Interviewer: What is the target?

Designer: An ArnR1-like winged helix-turn-helix domain-containing protein from Methanomicrobia, possibly just one domain of it. All structures and binding outcomes here are computed, and none is measured.

Interviewer: The target sequence is: MAAKNERKLEVLKFVDQEGEVTSDQLVDTFGMEVHNARMQLQRYWQAGLLYRRMINRKMKQRAYKISEKGLDRISWLEENNQTFSARMRRIVKRMGKRMIT

The starting binder, a nanobody numbered sequentially along its chain, is: QVKLEESGGGLVQAGGSLRLSCAASGSVRRIPVMGWFRQAPGKEREFVADISVYLGITYYADSVKGRFTIYRDNYKNTVYLQMNSLKPEDTAVYYCNARNPYRGEEYWGQGTQVTVSS

In silico complex, binder last:
Amino acid sequence: MAAKNERKLEVLKFVDQEGEVTSDQLVDTFGMEVHNARMQLQRYWQAGLLYRRMINRKMKQRAYKISEKGLDRISWLEENNQTFSARMRRIVKRMGKRMIT
Amino acid sequence: QVKLEESGGGLVQAGGSLRLSCAASGSVRRIPVMGWFRQAPGKEREFVADISVYLGITYYADSVKGRFTIYRDNYKNTVYLQMNSLKPEDTAVYYCNARNPYRGEEYWGQGTQVTVSS
Repeated sequence: MAAKNERKLEVLKFVDQEGEVTSDQLVDTFGMEVHNARMQLQRYWQAGLLYRRMINRKMKQRAYKISEKGLDRISWLEENNQTFSARMRRIVKRMGKRMIT
Repeated sequence: QVKLEESGGGLVQAGGSLRLSCAASGSVRRIPVMGWFRQAPGKEREFVADISVYLGITYYADSVKGRFTIYRDNYKNTVYLQMNSLKPEDTAVYYCNARNPYRGEEYWGQGTQVTVSS
């Protein structure tokens, strides 16, 4: 449960900070499988957290932008950030393990 | 290819302040974690501070908590380390580091010298 909320927050903030993203950018940034990235953005759009537009009709490629509801969801997730901090510290330590210990 | 350029190092008296900057550039612009490490002469490189770029979550080594602050500029893809109440033991080469833990990628800057005199 908490891990899904951390990923949701990170992805939503990524979309907000980039302005507009495609599923390929999720793959590139987060190492997601292509189908999972597409489904994640589709679910957020269906929930009203993102706007979308078609950018390549032949390939059915869409771009996604944060909505007002998405911004509110980001704020709510950030206010509950205490459940994330231990998990994020573990992620940061794992990448820098040999330098810390 | 990501390139990291540090700046802001120099000589400062104990009790003083410095602000380090790390500008990220290159073909890979989406780096989820950035941070600072330091290495004093004759010692191993040690962790100083990290920031999760998109989450804004920060993490500090115990030795710098309350004195150092890491933050980013959303518009310039630049991460800063504000160093206050500097001590002679803070003397080191400070390295910018960028990591993508999801892809197993890591990048280092060239380093910038910080010298704190008593």

Where is the site?

Designer: Mostly on helices, in target stretches L9 to E18, V27 to G31 and M88 to M99. The binder's CDR2 and CDR3 loops reach all along this surface, helped by CDR1 and the framework.

Interviewer: Does S52→A bring about stronger predicted binding than the starting design?

Designer: Yes, and this mutant becomes the working design. The serine in CDR2 only grazes target M88, and alanine has no lasting contact. Nearby binder L55 and I57 gain target F84, although Y59 loses target K93 and P101 loses target M95. The benefit is probably indirect, through how the loop settles.

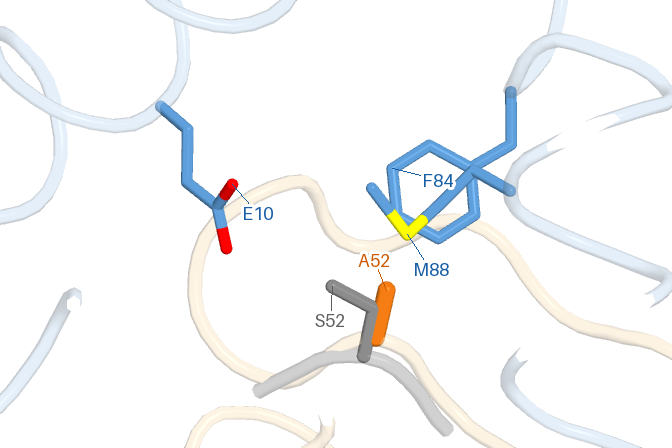
S52→A near target E10, F84 and M88, with the old side chain gray, the new one orange and target residues blue. These views use one predicted model apiece and draw its polar contacts as dashes; the text goes by what most predictions agree on, which may be fewer bonds.

Interviewer: Determine whether predicted binding rises after Y54→D.

Designer: No, it falls sharply. This CDR2 tyrosine rests against target F14 and Q17, with a backbone hydrogen bond to Q17. The aspartate mutant cannot be placed reliably. A small, charged group probably covers F14 poorly and may be repelled by target E10 and E18.

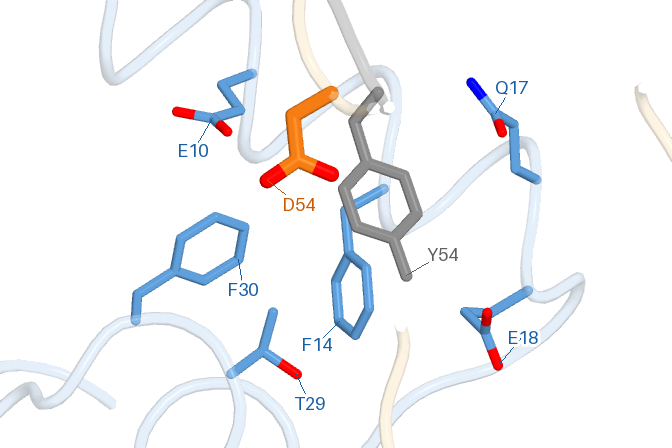
Y54→D laid onto the earlier pose, near target E10, F14, Q17 and E18.

Interviewer: If we swap in Y59→I, does the binder hold on any differently?

Designer: Not really; the prediction is about the same, so Y59 stays. In CDR2, tyrosine touches target R89, while isoleucine also reaches V92 and K93. Binder contacts with target E18 and M88 appear, and others with G96, M95 and M99 disappear, so the changes may cancel.

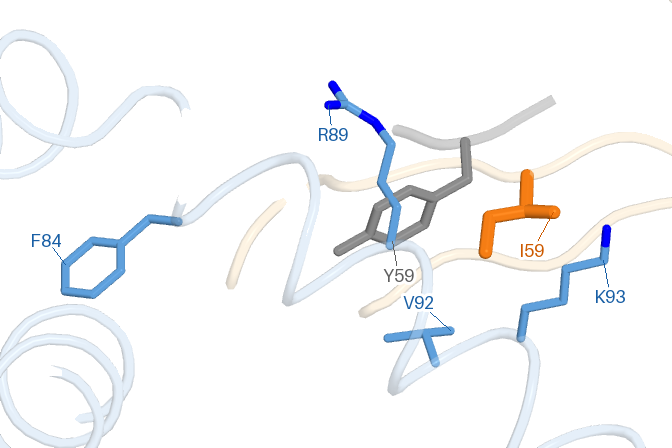
Y59→I beside target R89, V92 and K93.

Interviewer: What is the net effect of P101→S?

Designer: A large predicted loss. The CDR3 proline lies against target I91, and with serine the complex is uncertain. A polar hydroxyl may suit that greasy patch badly, and the loop may also lose stiffness.

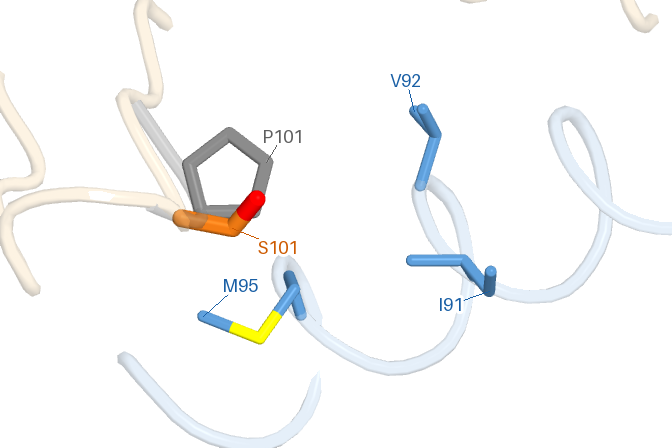
P101→S beside target I91, V92 and M95.

Interviewer: True or false: Y54→Q would cost the binder some binding.

Designer: True, much is lost in the prediction. Tyrosine's contacts with target F14 and Q17 give way to no dependable arrangement. Glutamine is neutral, so charge alone is unlikely to explain the aspartate result. The position seems to need nonpolar surface.

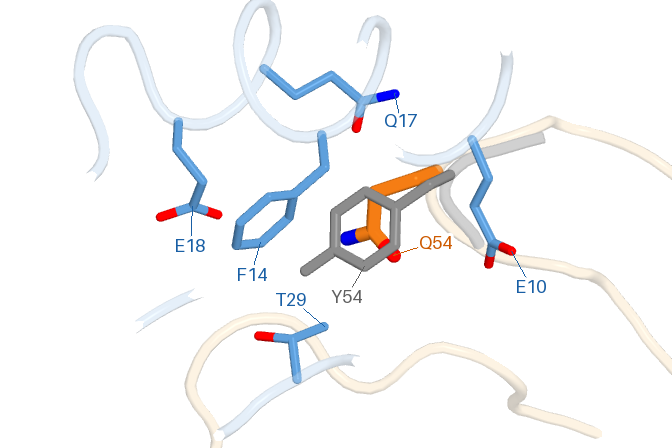
Y54→Q laid onto the earlier pose, near target F14 and Q17.

Interviewer: Does Y102→Q + R103→A give stronger binding than the working design?

Designer: No, predicted binding weakens greatly. In CDR3, Y102 hydrogen-bonds to target E10 and leans on E10 and F30, while R103 bonds to the backbone of target V27. The mutant has no trustworthy placement, and neither replacement can be blamed individually.

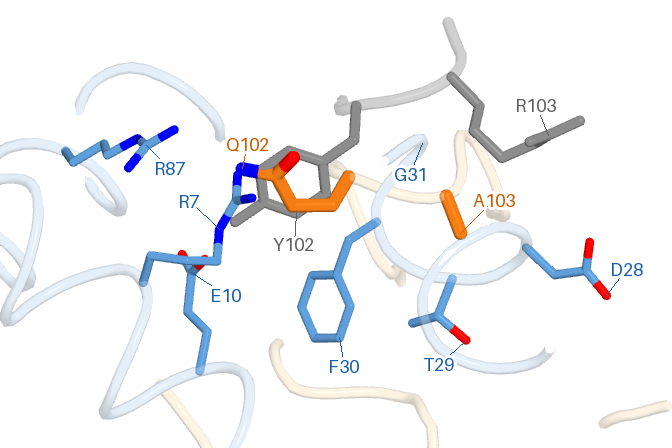
Y102→Q + R103→A near target E10, D28, F30 and G31.

Interviewer: Determine whether binding rises after R103→N alone.

Designer: No, it is predicted to fall. Arginine bonds to the backbone of target V27, whereas the asparagine mutant's position is unclear. Asparagine can donate hydrogen bonds too, but may lack the reach, or the positive charge useful near target D28.

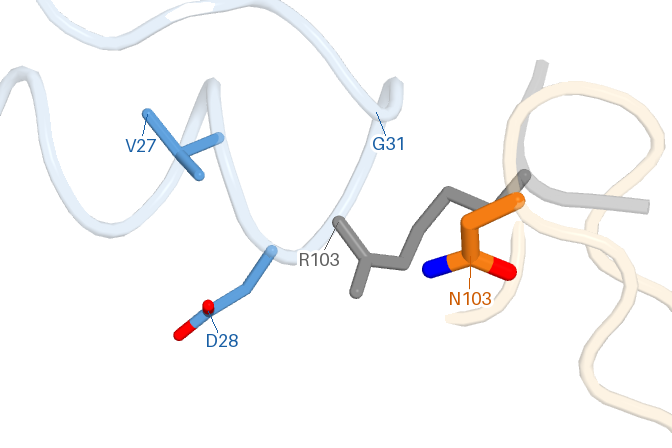
R103→N beside target V27, D28 and G31.

Interviewer: With R30→Q + G104→W, does the binder hold on any differently?

Designer: Not really; modelled binding is similar, and neither is kept. In CDR1, R30 touches target F14 and forms a salt bridge with E18. Glutamine keeps F14 and adds T29, without the bridge. In CDR3, glycine skims target M95 and R98, while tryptophan lies against I91 and M95. The added surface might offset the lost charge pair.

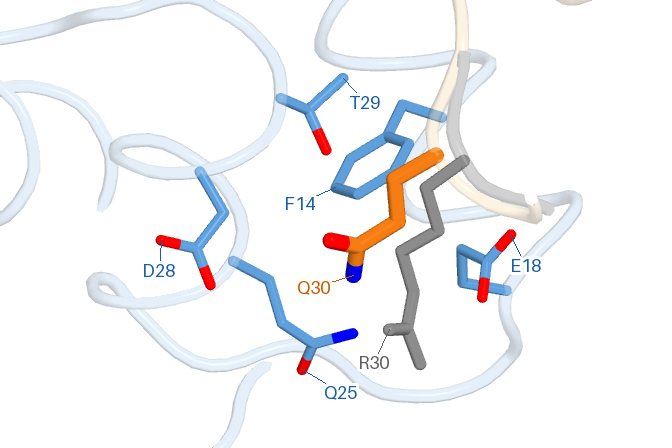
The R30→Q replacement near target F14, E18 and T29.

Interviewer: What is the net effect of V33→L?

Designer: A predicted gain, making this the working design. The CDR1 valine touches target V92, whereas leucine meets M95, and the whole binder shifts. Binder I57 gains target M88 and R89, and Y59 hydrogen-bonds to K93, while contacts with target F84 and G96 go. The longer side chain may seat the binder better along this helix.

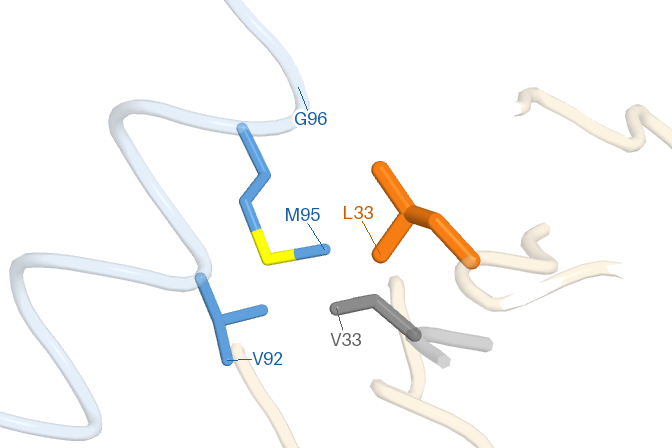
V33→L beside target V92, M95 and G96.

Interviewer: True or false: L33→V + L55→A would cost some binding.

Designer: True, the predicted loss is large. Binder L33 touches target M95. L55, in CDR2, nestles against target L9, E10 and M88, with a backbone hydrogen bond to K13. The mutant finds no convincing fit. It amounts to the previous working design plus L55→A, which points to alanine being too small there.

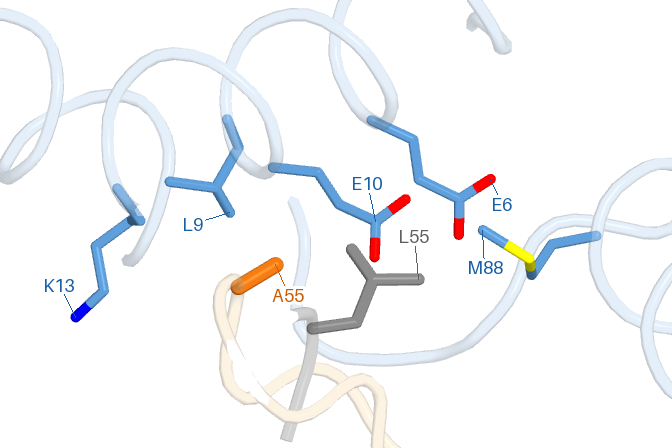
The L55→A replacement near target L9, E10, K13 and M88.

Interviewer: Does N100→T bring about stronger binding?

Designer: No, the computed binding is far weaker. This CDR3 asparagine hydrogen-bonds to the backbone of target T29, and with threonine the binding geometry is unresolved. Threonine is also polar, but its shorter, branched side chain may not reach that fixed partner.

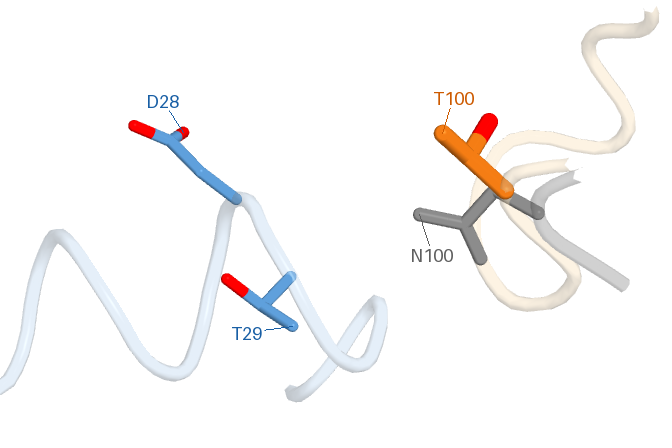
N100→T laid onto the earlier pose, near target D28 and T29.

Interviewer: Determine whether binding rises after P32→I + Y54→I.

Designer: Yes, it rises in the prediction, and both enter the working design. In CDR1, proline only brushes target E10, T29 and M95, while I32 rests on F30. Y54 touches target F14 and Q17; I54 fits against E10, K13, F14 and F30, with a backbone bond to Q17. Binder R29 also takes over the salt bridge to target E18 from R30. Covering the target's phenylalanines plausibly helps, but the credit belongs to the pair.

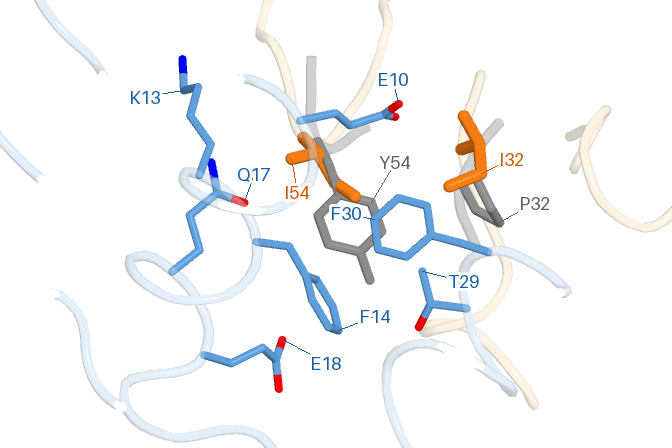
P32→I + Y54→I near target E10, K13, F14, Q17 and F30.

Interviewer: If we swap in Y59→W + P101→A, is the hold any different?

Designer: Yes, it is predicted to loosen. Tyrosine touches target K93, and tryptophan adds V92. Alanine keeps proline's contact with target M95. These contacts don't explain the decline.

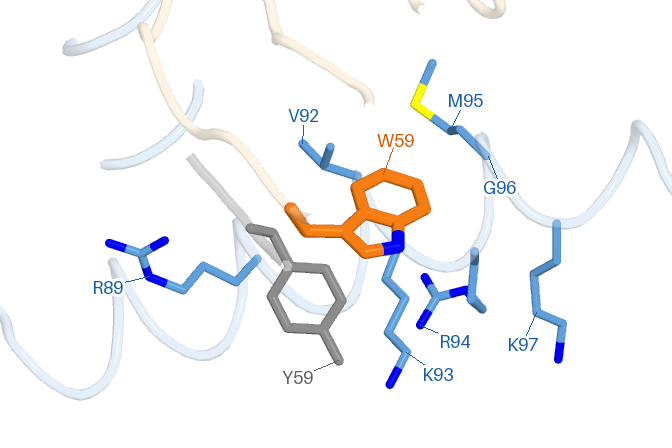
The Y59→W replacement near target V92 and K93.

Interviewer: What is the net effect of Y59→W by itself?

Designer: A predicted loss. Here tryptophan leaves target K93 for M88 and R89, and hydrogen-bonds to the backbone of S85. The larger ring may be awkward to accommodate. It could account for the preceding loss too, leaving the effect of P101→A unsettled.

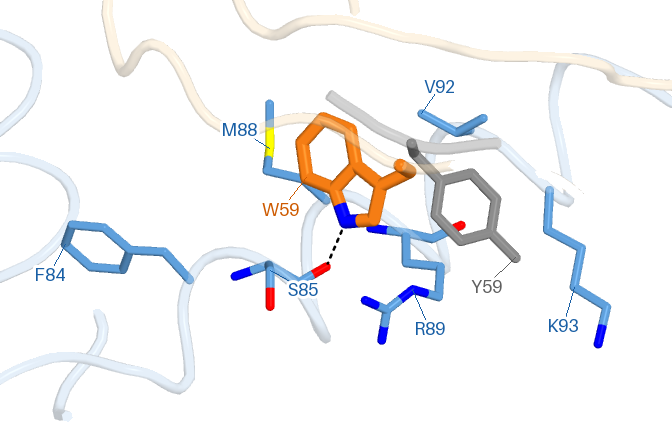
Y59→W beside target S85, M88, R89 and K93.

Interviewer: True or false: Y102→F would cost some binding.

Designer: True, predicted binding drops. Phenylalanine still meets target F30, but loses both the hydrogen bond and the packing with E10. Only a hydroxyl is removed, suggesting that its bond to the glutamate matters.

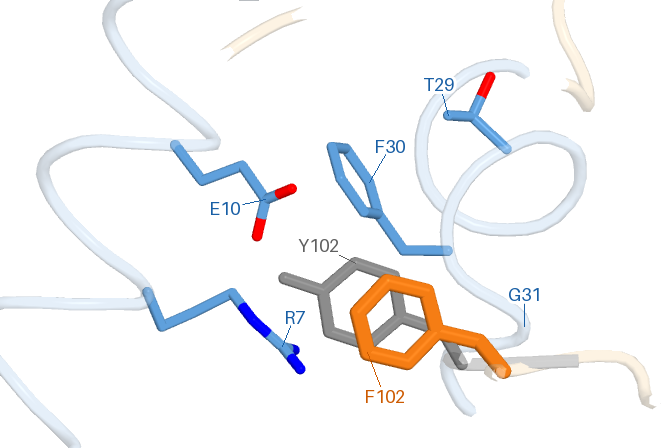
Y102→F beside target E10 and F30.

Interviewer: Does L55→F strengthen binding over the working design?

Designer: No, it is predicted to weaken greatly. Leucine touches target L9 and E10, with a backbone bond to K13. Phenylalanine contacts E10, K13, F84 and M88, but loses L9 and that bond. Binder I32 also loses target F30, and I54 loses E10 and its Q17 bond. The ring seems to dislodge its neighbors.

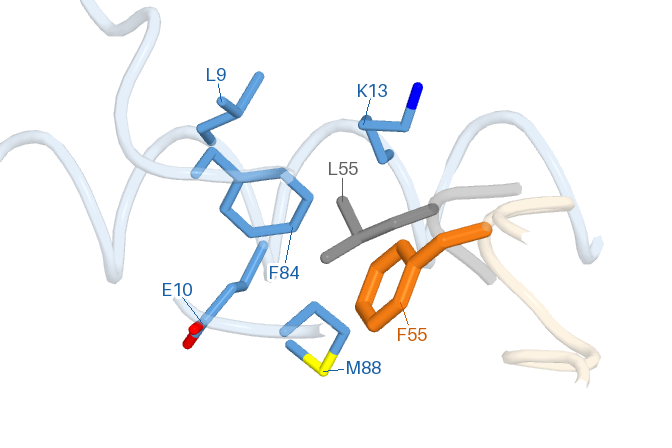
L55→F among target L9, E10, K13, F84 and M88.

Interviewer: Determine whether binding rises after I54→V.

Designer: No, the prediction falls. Valine keeps target E10, K13, F14 and the backbone bond to Q17, but loses F30. Being one carbon smaller, it probably underfills the space.

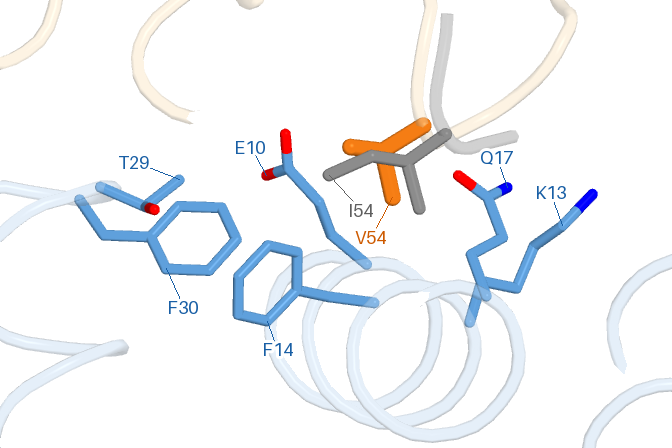
I54→V near target K13, F14, Q17 and F30.

Interviewer: With I54→L, does the binder hold on any differently?

Designer: Yes, less well in the prediction. Leucine retains target E10, F14 and F30, but its backbone bond goes to K13 instead of Q17, and binder L55 loses its own bond to K13. Leucine matches isoleucine in size, so branching appears to matter too.

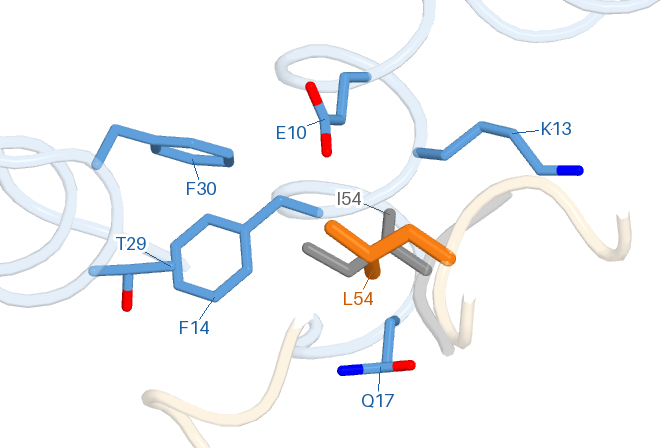
I54→L near target K13, F14, Q17 and F30.

Interviewer: Which design is best overall?

Designer: The one carrying P32→I + V33→L + S52→A + Y54→I. Its predicted binding is far better than at the start, with moderate confidence in the interface. Its sequence is: QVKLEESGGGLVQAGGSLRLSCAASGSVRRIILMGWFRQAPGKEREFVADIAVILGITYYADSVKGRFTIYRDNYKNTVYLQMNSLKPEDTAVYYCNARNPYRGEEYWGQGTQVTVSS

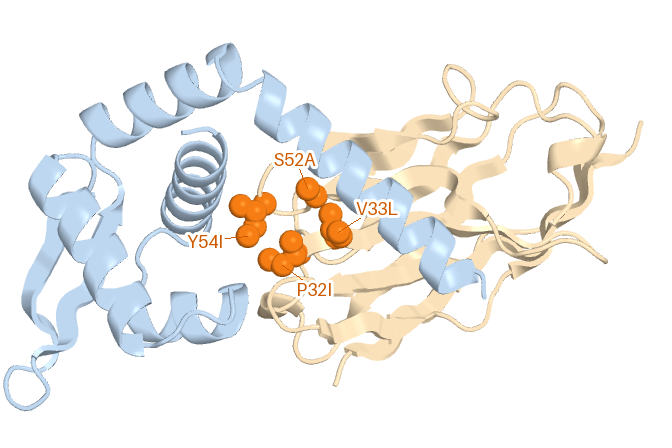
The final complex, with the target pale blue, the binder pale orange and side chains that differ from the start as orange spheres.

Interviewer: What does this target want from a binder?

Designer: The predictions favor closely fitted nonpolar side chains: isoleucine at binder 54 against target F14 and F30, accompanied by I32, and leucine at 55 beside target L9. They also favor L33 and a small A52, which may act through positioning.

In CDR3, they favor P101 against the target helix bearing M95, and precise hydrogen bonds: N100 to the backbone of target T29, Y102 to E10, and R103 to the backbone of V27 and D28.

They disfavor aspartate or glutamine at binder 54, much smaller or larger residues at 55, tryptophan at 59, serine at 101, and trimming those CDR3 hydrogen-bond donors. Extra contacts bring no predicted gain when they displace well-fitted ones.